User: How does this nanobody sit on UPF0235 protein MBMB1_0306 from Methanobacteriales?
Target: MQAVKTTPQGITVMIEVSPKSDQFQITGYNKWRKTLEVKIKSPPTKGKANKELMKEFSQLTGHITDIVTGHKSRQKTILIHDMDEKSFNKILKDLNLIFD
Starting nanobody: QVQLVESGGGLVQAGGSLRLSCAASGFTIDYNNMAWYRQAPGKEREWVAAISFDGSLTRYADSVKGRFTISRDNAKNTVYLQMNSLKPEDTAVYYCNVDLPDDDDYLRSYWGQGTQVTVSA

A model of the two together, with the target as the first chain:
Amino acid sequence: MQAVKTTPQGITVMIEVSPKSDQFQITGYNKWRKTLEVKIKSPPTKGKANKELMKEFSQLTGHITDIVTGHKSRQKTILIHDMDEKSFNKILKDLNLIFD
Amino acid sequence: QVQLVESGGGLVQAGGSLRLSCAASGFTIDYNNMAWYRQAPGKEREWVAAISFDGSLTRYADSVKGRFTISRDNAKNTVYLQMNSLKPEDTAVYYCNVDLPDDDDYLRSYWGQGTQVTVSA
């Protein structure tokens, strides 16, 4: 999946965020934009959305998460520290998120 | 203006304890993961510990696990490093670190001036 790239610090994941949803949820993959589609509960206020993303991806993976780019945008790149692509793809598969 | 100010360093005997503080200004730490690094003479700066923005996850270098504890007090905009069972090899300048977005929306690392910790035999 082209949304996920390996770096020396871990992995980066390109995401597109939809705010003000009922729950946090990874919902799919946009092949056109090459982004993982993510719904969040927080309003579009930039500080709250970024906090929710860092908290939820850190809880999902067990690894500290930063927002690397797109702090003010719905299109963001996150860094998940000390994680590899294989482990992240297994997490997605365990959530029944299988992307061609 | 972003500023990090470390304090609490000093001279201590092996087996002793110190508590370092990092007071932040120009931003609020409650939106940011925070870290401690150290640099001994003649060595590269090395990561020591990190804490997530909400304190729910902490990580430690193997060399300090079980002896050091990172914590945060968001109300005081301050991060702490409790260092117990200190060894001579812990002698270093200790730096507080945060990564914040710059005007171009890329993360940039910010560092304090550091606080000296010296552990004598």
């Amino acid at each position: 999946m082209q949304a996920v790239k390996t770096t020396p610090q871990g992995i980066t994941v390109m995401i597109e965020v939809s705010p003000k949803s009922d729950q946090f949820q990874i919902t799919g993959y946009n092949k056109w934009r090459k982004t993982l589609e993510v719904k969040i509960k927080s309003p579009p206020t930039k500080g709250k959305a970024n906090k929710e993303l860092m908290k939820e991806f850190s809880q999902l993976t067990g690894h500290i998460t930063d927002i690397v780019t797109g702090h003010k945008s719905r299109q963001k790149t996150i860094l998940i520290h000390d994680m590899d692509e294989k482990s992240f793809n297994k997490i997605l598969k365990d959530l029944n998120l299988i992307f061609d | 203006q972003v500023q990090l100010v470390e304090s609490g360093g000093g001279l201590v005997q092996a087996g002793g304890s110190l508590r370092l503080s990092c007071a932040a200004s120009g931003f609020t730490i409650d939106y940011n993961n925070m870290a401690w690094y150290r640099q001994a003479p003649g060595k590269e700066r090395e990561w020591v510990a990190a804490i997530s923005f909400d304190g729910s996850l902490t990580r430690y270098a193997d060399s300090v696990k079980g002896r050091f504890t990172i914590s945060r007090d968001n109300a005081k905009n301050t991060v702490y490093l409790q260092m117990n069972s200190l060894k001579p090899e812990d002698t270093a300048v200790y730096y507080c670190n945060v990564d914040l977005p710059d005007d171009d929306d890329y993360l940039r690392s910010y560092w304090g001036q550091g606080t000296q910790v010296t552990v004598s035999a």

Advisor: Every structure and outcome here is computed, not measured. Numbering runs sequentially along each chain.

In CDR1, Y31 rests on the target's helical K51, while N33 touches target I64 and hydrogen-bonds to D66 and the T65 backbone. In CDR2, F53 covers target K51, M54 and K55, L57 lies along the target's G62–I64 loop, and R59 meets target I64. CDR3 follows target D66–H71 using P101, D105, Y106 and L107, with D99 near the like-charged target D66.

This design is the reference until a mutant beats it.

User: Do the swaps Y31D and N32H weaken binding?

Advisor: No, predicted binding is stronger, and this mutant becomes the reference. D31 keeps the tyrosine's packing on target K51 and adds a salt bridge. Position 32 has no steady contact either way, so the charge pairing is the likelier cause.

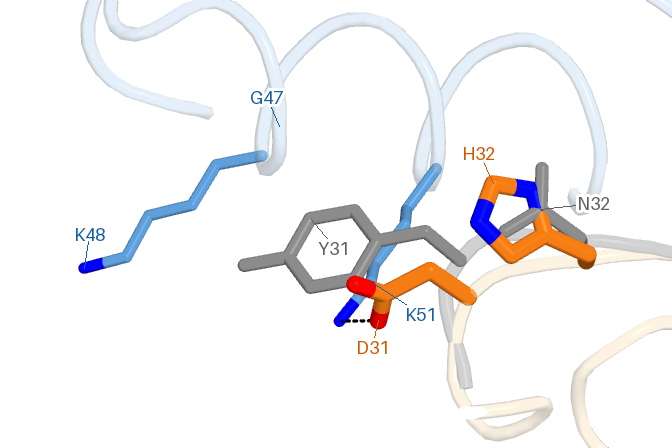
Y31D and N32H near target K51, with old side chains gray, new ones orange and target residues blue. Only one of the repeated predictions is pictured each time, with dashes for its possible hydrogen bonds; only those that persist from model to model count as bonds in the text.

User: How do F53I and Y106P affect recognition?

Advisor: Modelled recognition suffers badly. The smaller I53 holds target K51 and M54 but loses K55. P106 adds target V68 to T69, yet D105 leaves target G70, perhaps because proline constrains the loop.

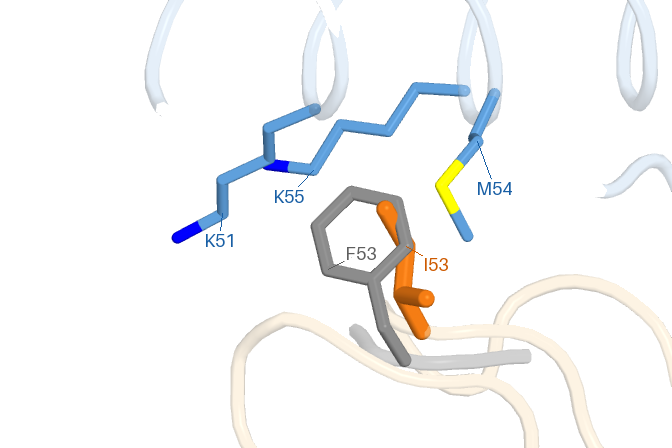
F53I beside target K51, M54 and K55.

User: Would L57P with D105E hold more firmly?

Advisor: No, less firmly, by prediction. P57 trades target I64 for S58. The longer E105 only grazes target V68–H71, losing aspartate's hydrogen bonds to G70 and H71.

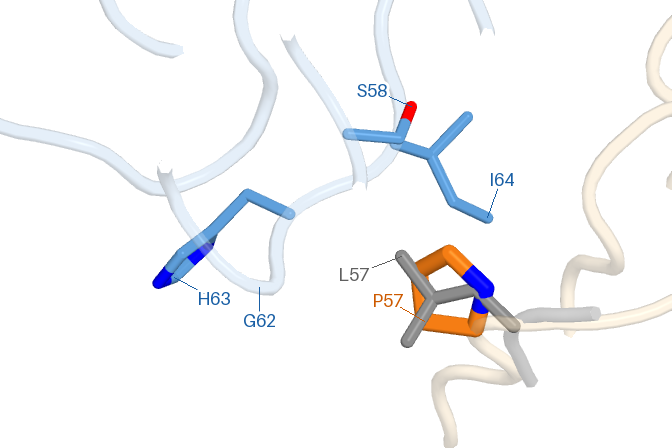
L57P beside target S58 and G62–I64.

User: What is the expected effect of F53L and D99H?

Advisor: Diminished binding is expected. H99 removes the like-charge pairing with target D66 but scarcely touches it. L53 loses target K55, which may outweigh any relief.

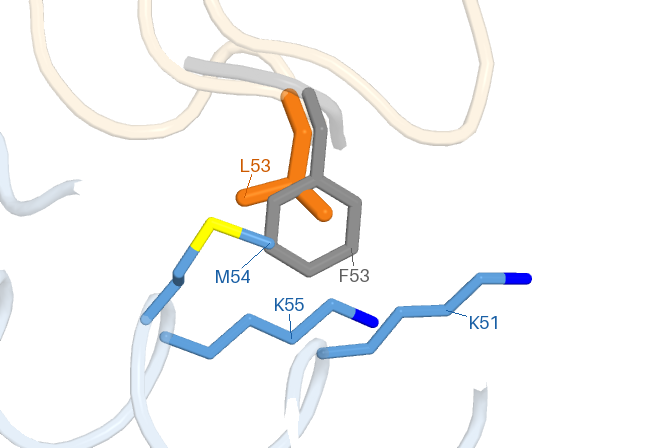
F53L beside target K51, M54 and K55.

User: Consider I51K and Y106G. Do they raise, lower or preserve binding?

Advisor: They roughly preserve predicted binding, and neither is kept. Binder position 51 only brushes target I64 either way. G106 gives up packing on target T69, which D105 picks up, so the tyrosine looks dispensable.

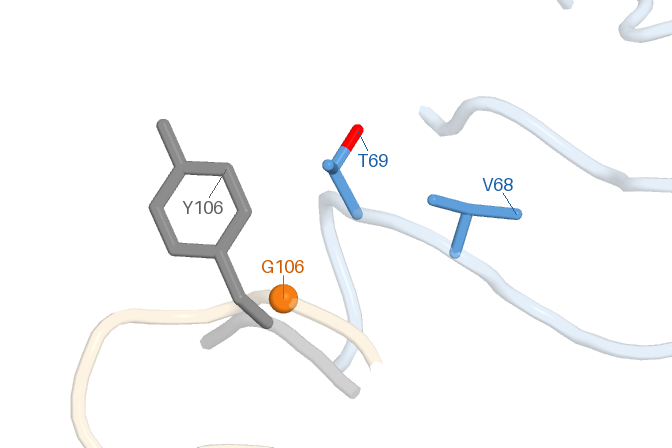
Y106G beside target V68 and T69.

User: Do Y106K and L107N make a weaker binder?

Advisor: A stronger one, computationally, and both join the reference. K106 leaves target T69 and just skims V68. L107 packs on target D66–V68 and H71, with a backbone bond to V68; N107 instead hydrogen-bonds to H71 and the I67 backbone. An amide plausibly suits this strand's available polar groups, though neither swap is isolated.

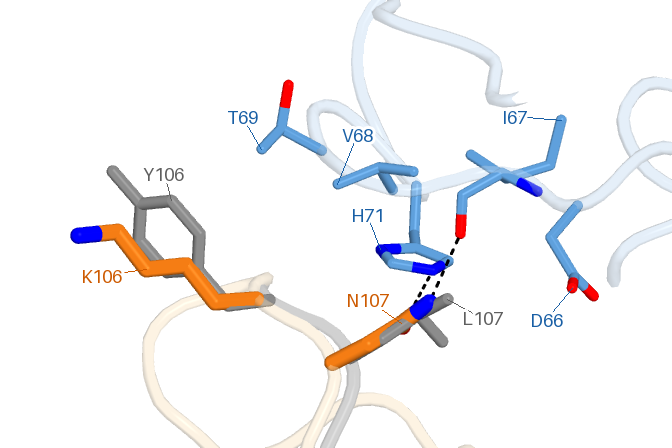
L107N and Y106K beside target D66–T69 and H71.

User: What do F53Y and R59G do to recognition?

Advisor: Predicted recognition falls sharply. Y53 keeps the ring's packing and adds a hydrogen bond to the target K51 backbone, but G59 nearly abandons target I64. Two reference links also break: D54's salt bridge with target K55, and D105's hydrogen bond to the target H71 side chain.

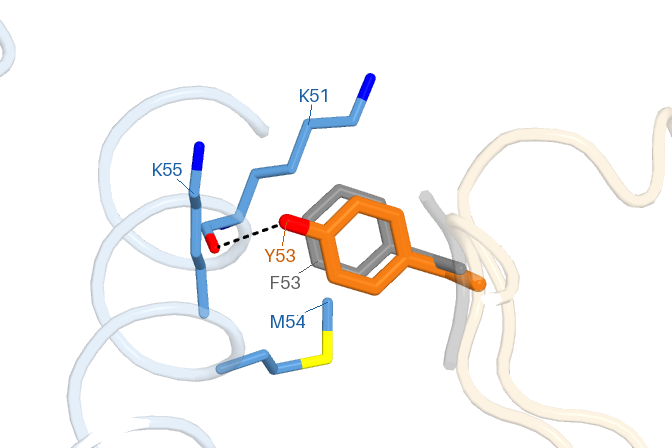
F53Y beside target K51, M54 and K55.

User: Would F53M with S56R tighten the grip?

Advisor: No, the modelled grip loosens. M53 reaches the same helix residues as phenylalanine, and position 56 stays marginal, brushing target Q59 instead of K55. The D54 bridge and D105's bond to target H71 disappear, possibly reflecting a subtle shift in fit.

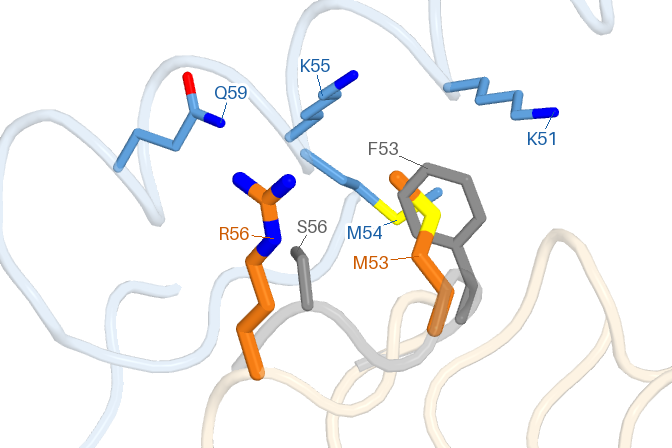
F53M and S56R beside target K51, M54, K55 and Q59.

User: Briefly, what should P101H and D105L do?

Advisor: They are expected to reduce binding. H101 keeps target H71 and adds I67, but L105, whose side chain cannot hydrogen-bond, loses steady contact with target G70 and H71. N107's hydrogen bonds go too.

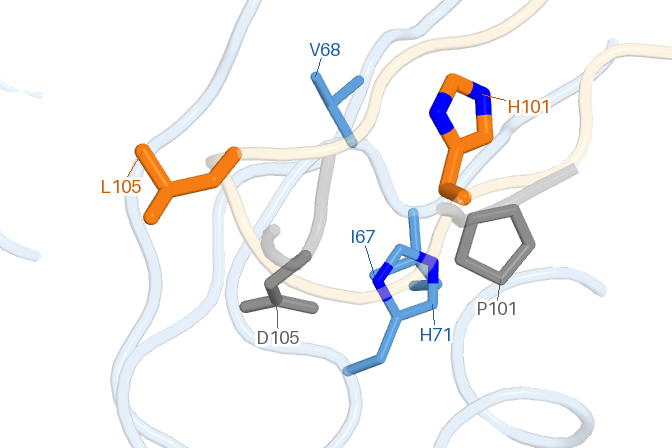
D105L and P101H near target I67, V68 and H71, with the old binder laid onto the new pose.

User: Take D31E and N33W. Does binding rise, fall or hold?

Advisor: It falls steeply in the prediction, and the pose is too uncertain to read contacts from. Tryptophan may be too bulky where N33 bonds to target T65 and D66, and the longer E31 could alter the pairing with target K51.

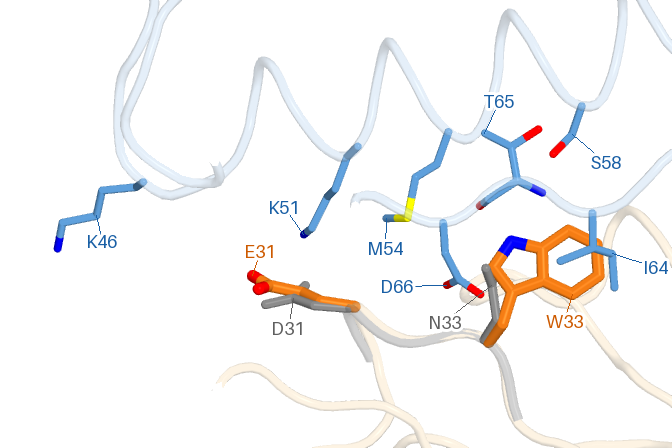
N33W and D31E laid onto the reference pose, near target K51 and I64–D66.

User: Is the binder weaker with F53M and L57M?

Advisor: Yes, predicted to be much weaker. Both methionines retain the old contacts, and M57 adds target S58, but the D54 bridge and D105's bond to target H71 vanish. The local packing does not explain so large a drop.

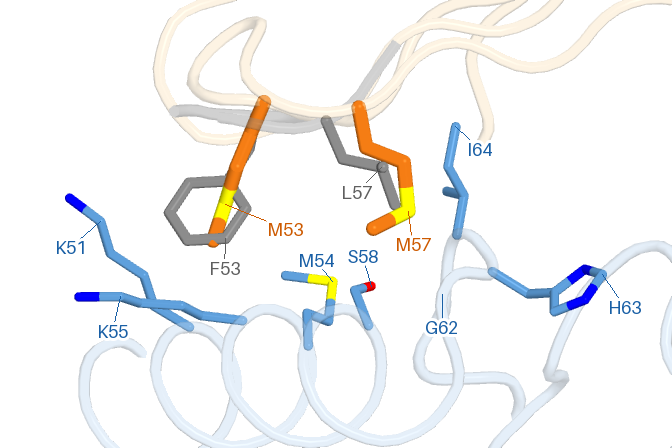
L57M and F53M beside target K51, M54, K55, S58 and G62–I64.

User: How does recognition respond to S56K and N107R?

Advisor: Computed recognition declines. R107 gains a salt bridge with target D66 and packs on V68, but forfeits asparagine's bonds to target I67 and H71. K56 loses serine's faint touch on target K55, and the D54 bridge breaks.

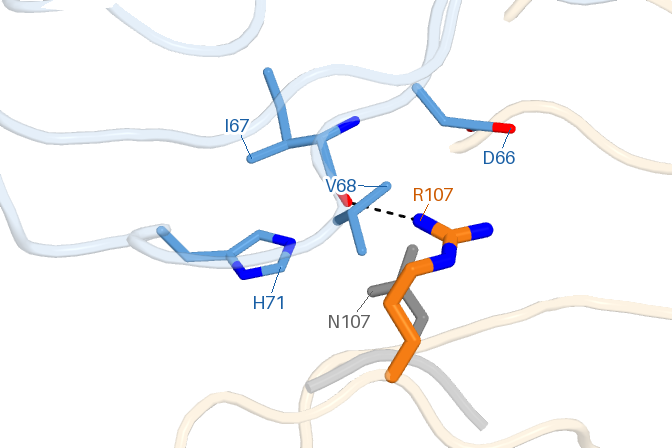
N107R beside target D66–V68 and H71.

User: Would I51T with F53Y give a firmer hold?

Advisor: No, a far looser one is predicted. T51, like isoleucine, hardly meets target I64. Y53 again adds its bond to the target K51 backbone, while D105 loses its bond to the target H71 side chain. These small changes leave the size of the loss unexplained.

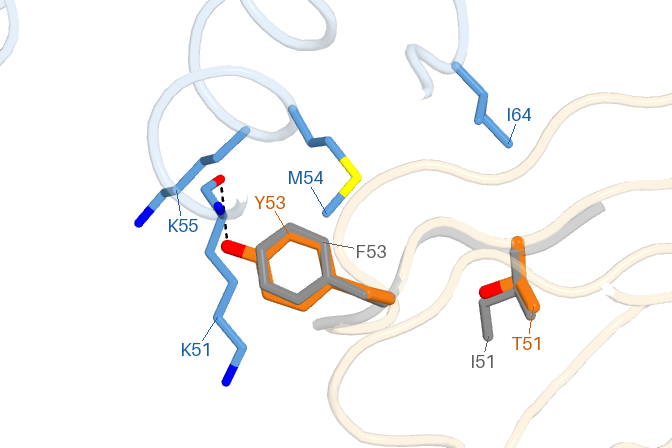
F53Y and I51T beside target K51, M54, K55 and I64.

User: What is expected from F53Y and D105G?

Advisor: Greatly diminished binding is expected. G105 bonds to target G70 and H71 through its backbone but lacks aspartate's packing, and the D54 bridge goes. Y53 makes its extra bond, yet all three mutants carrying it fare badly, so the hydroxyl is suspect, though never tested alone.

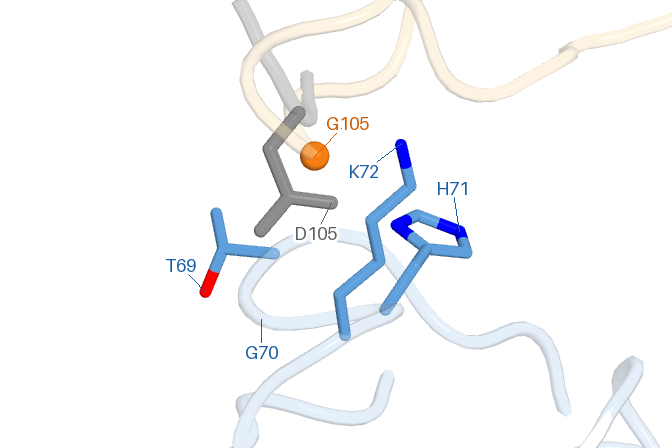
D105G beside target T69–K72.

User: Consider I51L and L57N. Which way does binding move?

Advisor: Far down, in the model. L51 remains at the fringe of target I64. The polar N57 keeps target I64 but loses G62 and H63, suggesting that this loop prefers leucine's nonpolar surface. The D54 bridge and D105's bond to target H71 also break.

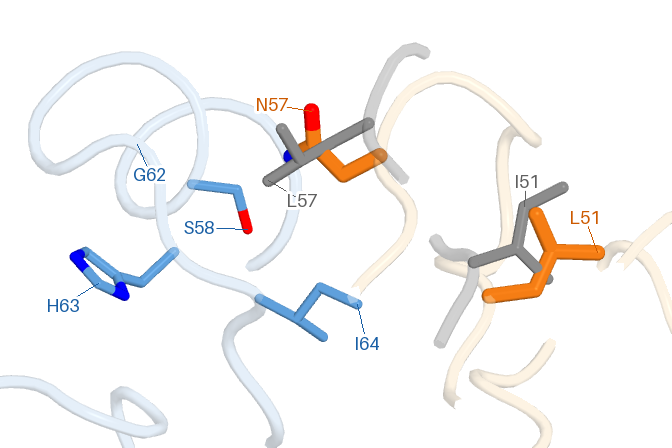
L57N and I51L beside target S58 and G62–I64.

User: Do F53S and D54Q weaken the binder?

Advisor: Yes, severely by prediction, and no reliable pose emerges. Serine removes the ring covering the target helix and glutamine removes the charge paired with target K55, so both may contribute.

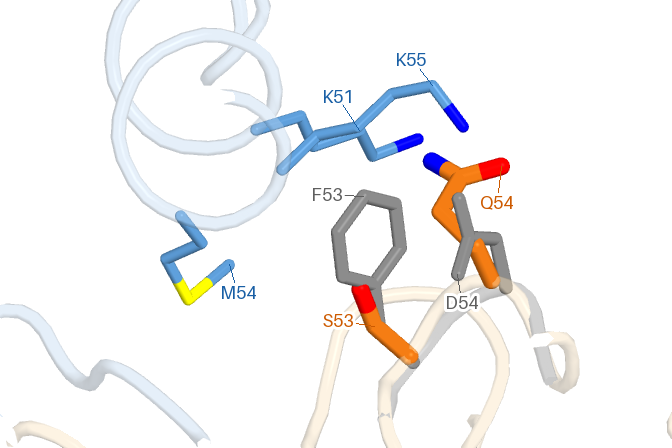
F53S and D54Q laid onto the reference pose, near target K51, M54 and K55.

User: What happens to recognition with D31S and F53I?

Advisor: Predicted recognition worsens. The neutral S31 loses the salt bridge to target K51, I53 again misses target K55, and the D54 bridge disappears. Neither target lysine keeps its acidic partner.

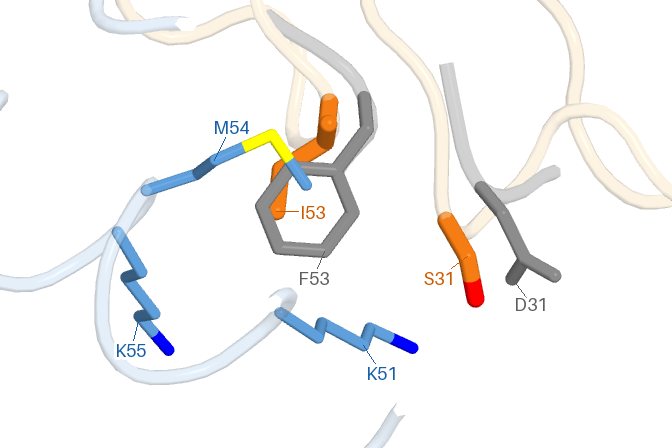
F53I and D31S beside target K51, M54 and K55.

User: Would S56I with L57A bind more firmly?

Advisor: No, much less firmly in the calculation. I56 loses even the light contact with target K55. A57 keeps only target I64, apparently too short to cover G62 and H63, and the D54 bridge and D105's bond to target H71 are lost.

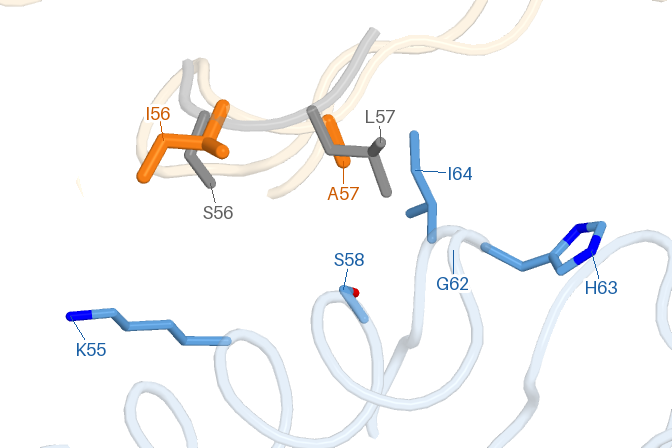
L57A and S56I beside target K55, S58 and G62–I64.

User: What effect is expected of N33D and D105T?

Advisor: A large loss of binding is expected, with no trustworthy pose. D33 would put a negative charge where asparagine bonds to the acidic target D66, and T105 may not reproduce aspartate's bonds to target G70 and H71. Both explanations are inferences.

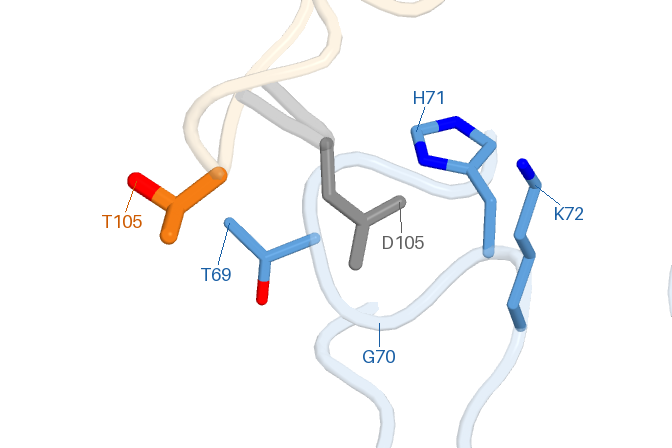
D105T laid onto the reference pose, near target T69–K72.

User: Which design is best overall?

Advisor: The reference carrying Y31D, N32H, Y106K and L107N. Its predicted binding is far better than the starting design's, and its modelled interface is confident.
Final nanobody: QVQLVESGGGLVQAGGSLRLSCAASGFTIDDHNMAWYRQAPGKEREWVAAISFDGSLTRYADSVKGRFTISRDNAKNTVYLQMNSLKPEDTAVYYCNVDLPDDDDKNRSYWGQGTQVTVSA

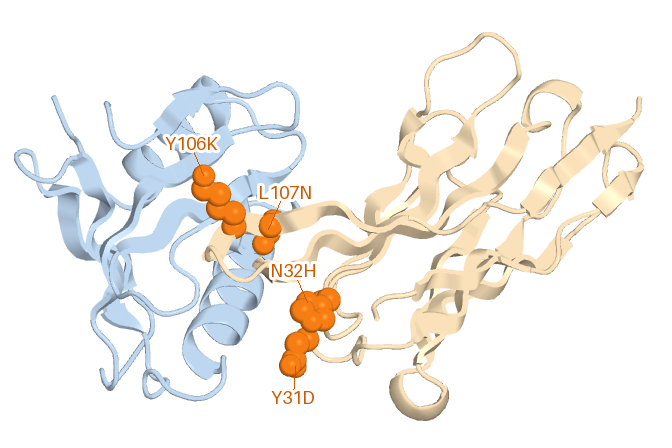
The final complex, target pale blue and binder pale orange, with side chains that differ from the start as orange spheres.

User: What does this target want from a binder?

Advisor: At the target helix, the predictions favor acidic side chains at binder positions 31 and 54, paired with target K51 and K55, and phenylalanine at 53 across both lysines and M54. At the target's G62–I64 loop, they favor leucine at 57, with R59 against target I64.

Along target T65–H71, they favor compact hydrogen-bonding side chains: asparagine at 33 and 107, and aspartate at 105, with P101 packed on target H71. Binder positions 32, 51, 56 and 106 contribute little direct contact in the final design.

The swaps always come in pairs, so individual blame is uncertain. Still, the predictions argue against replacing F53, L57 or D105, putting bulk or negative charge at 33, or giving up N107's hydrogen bonds for a salt bridge.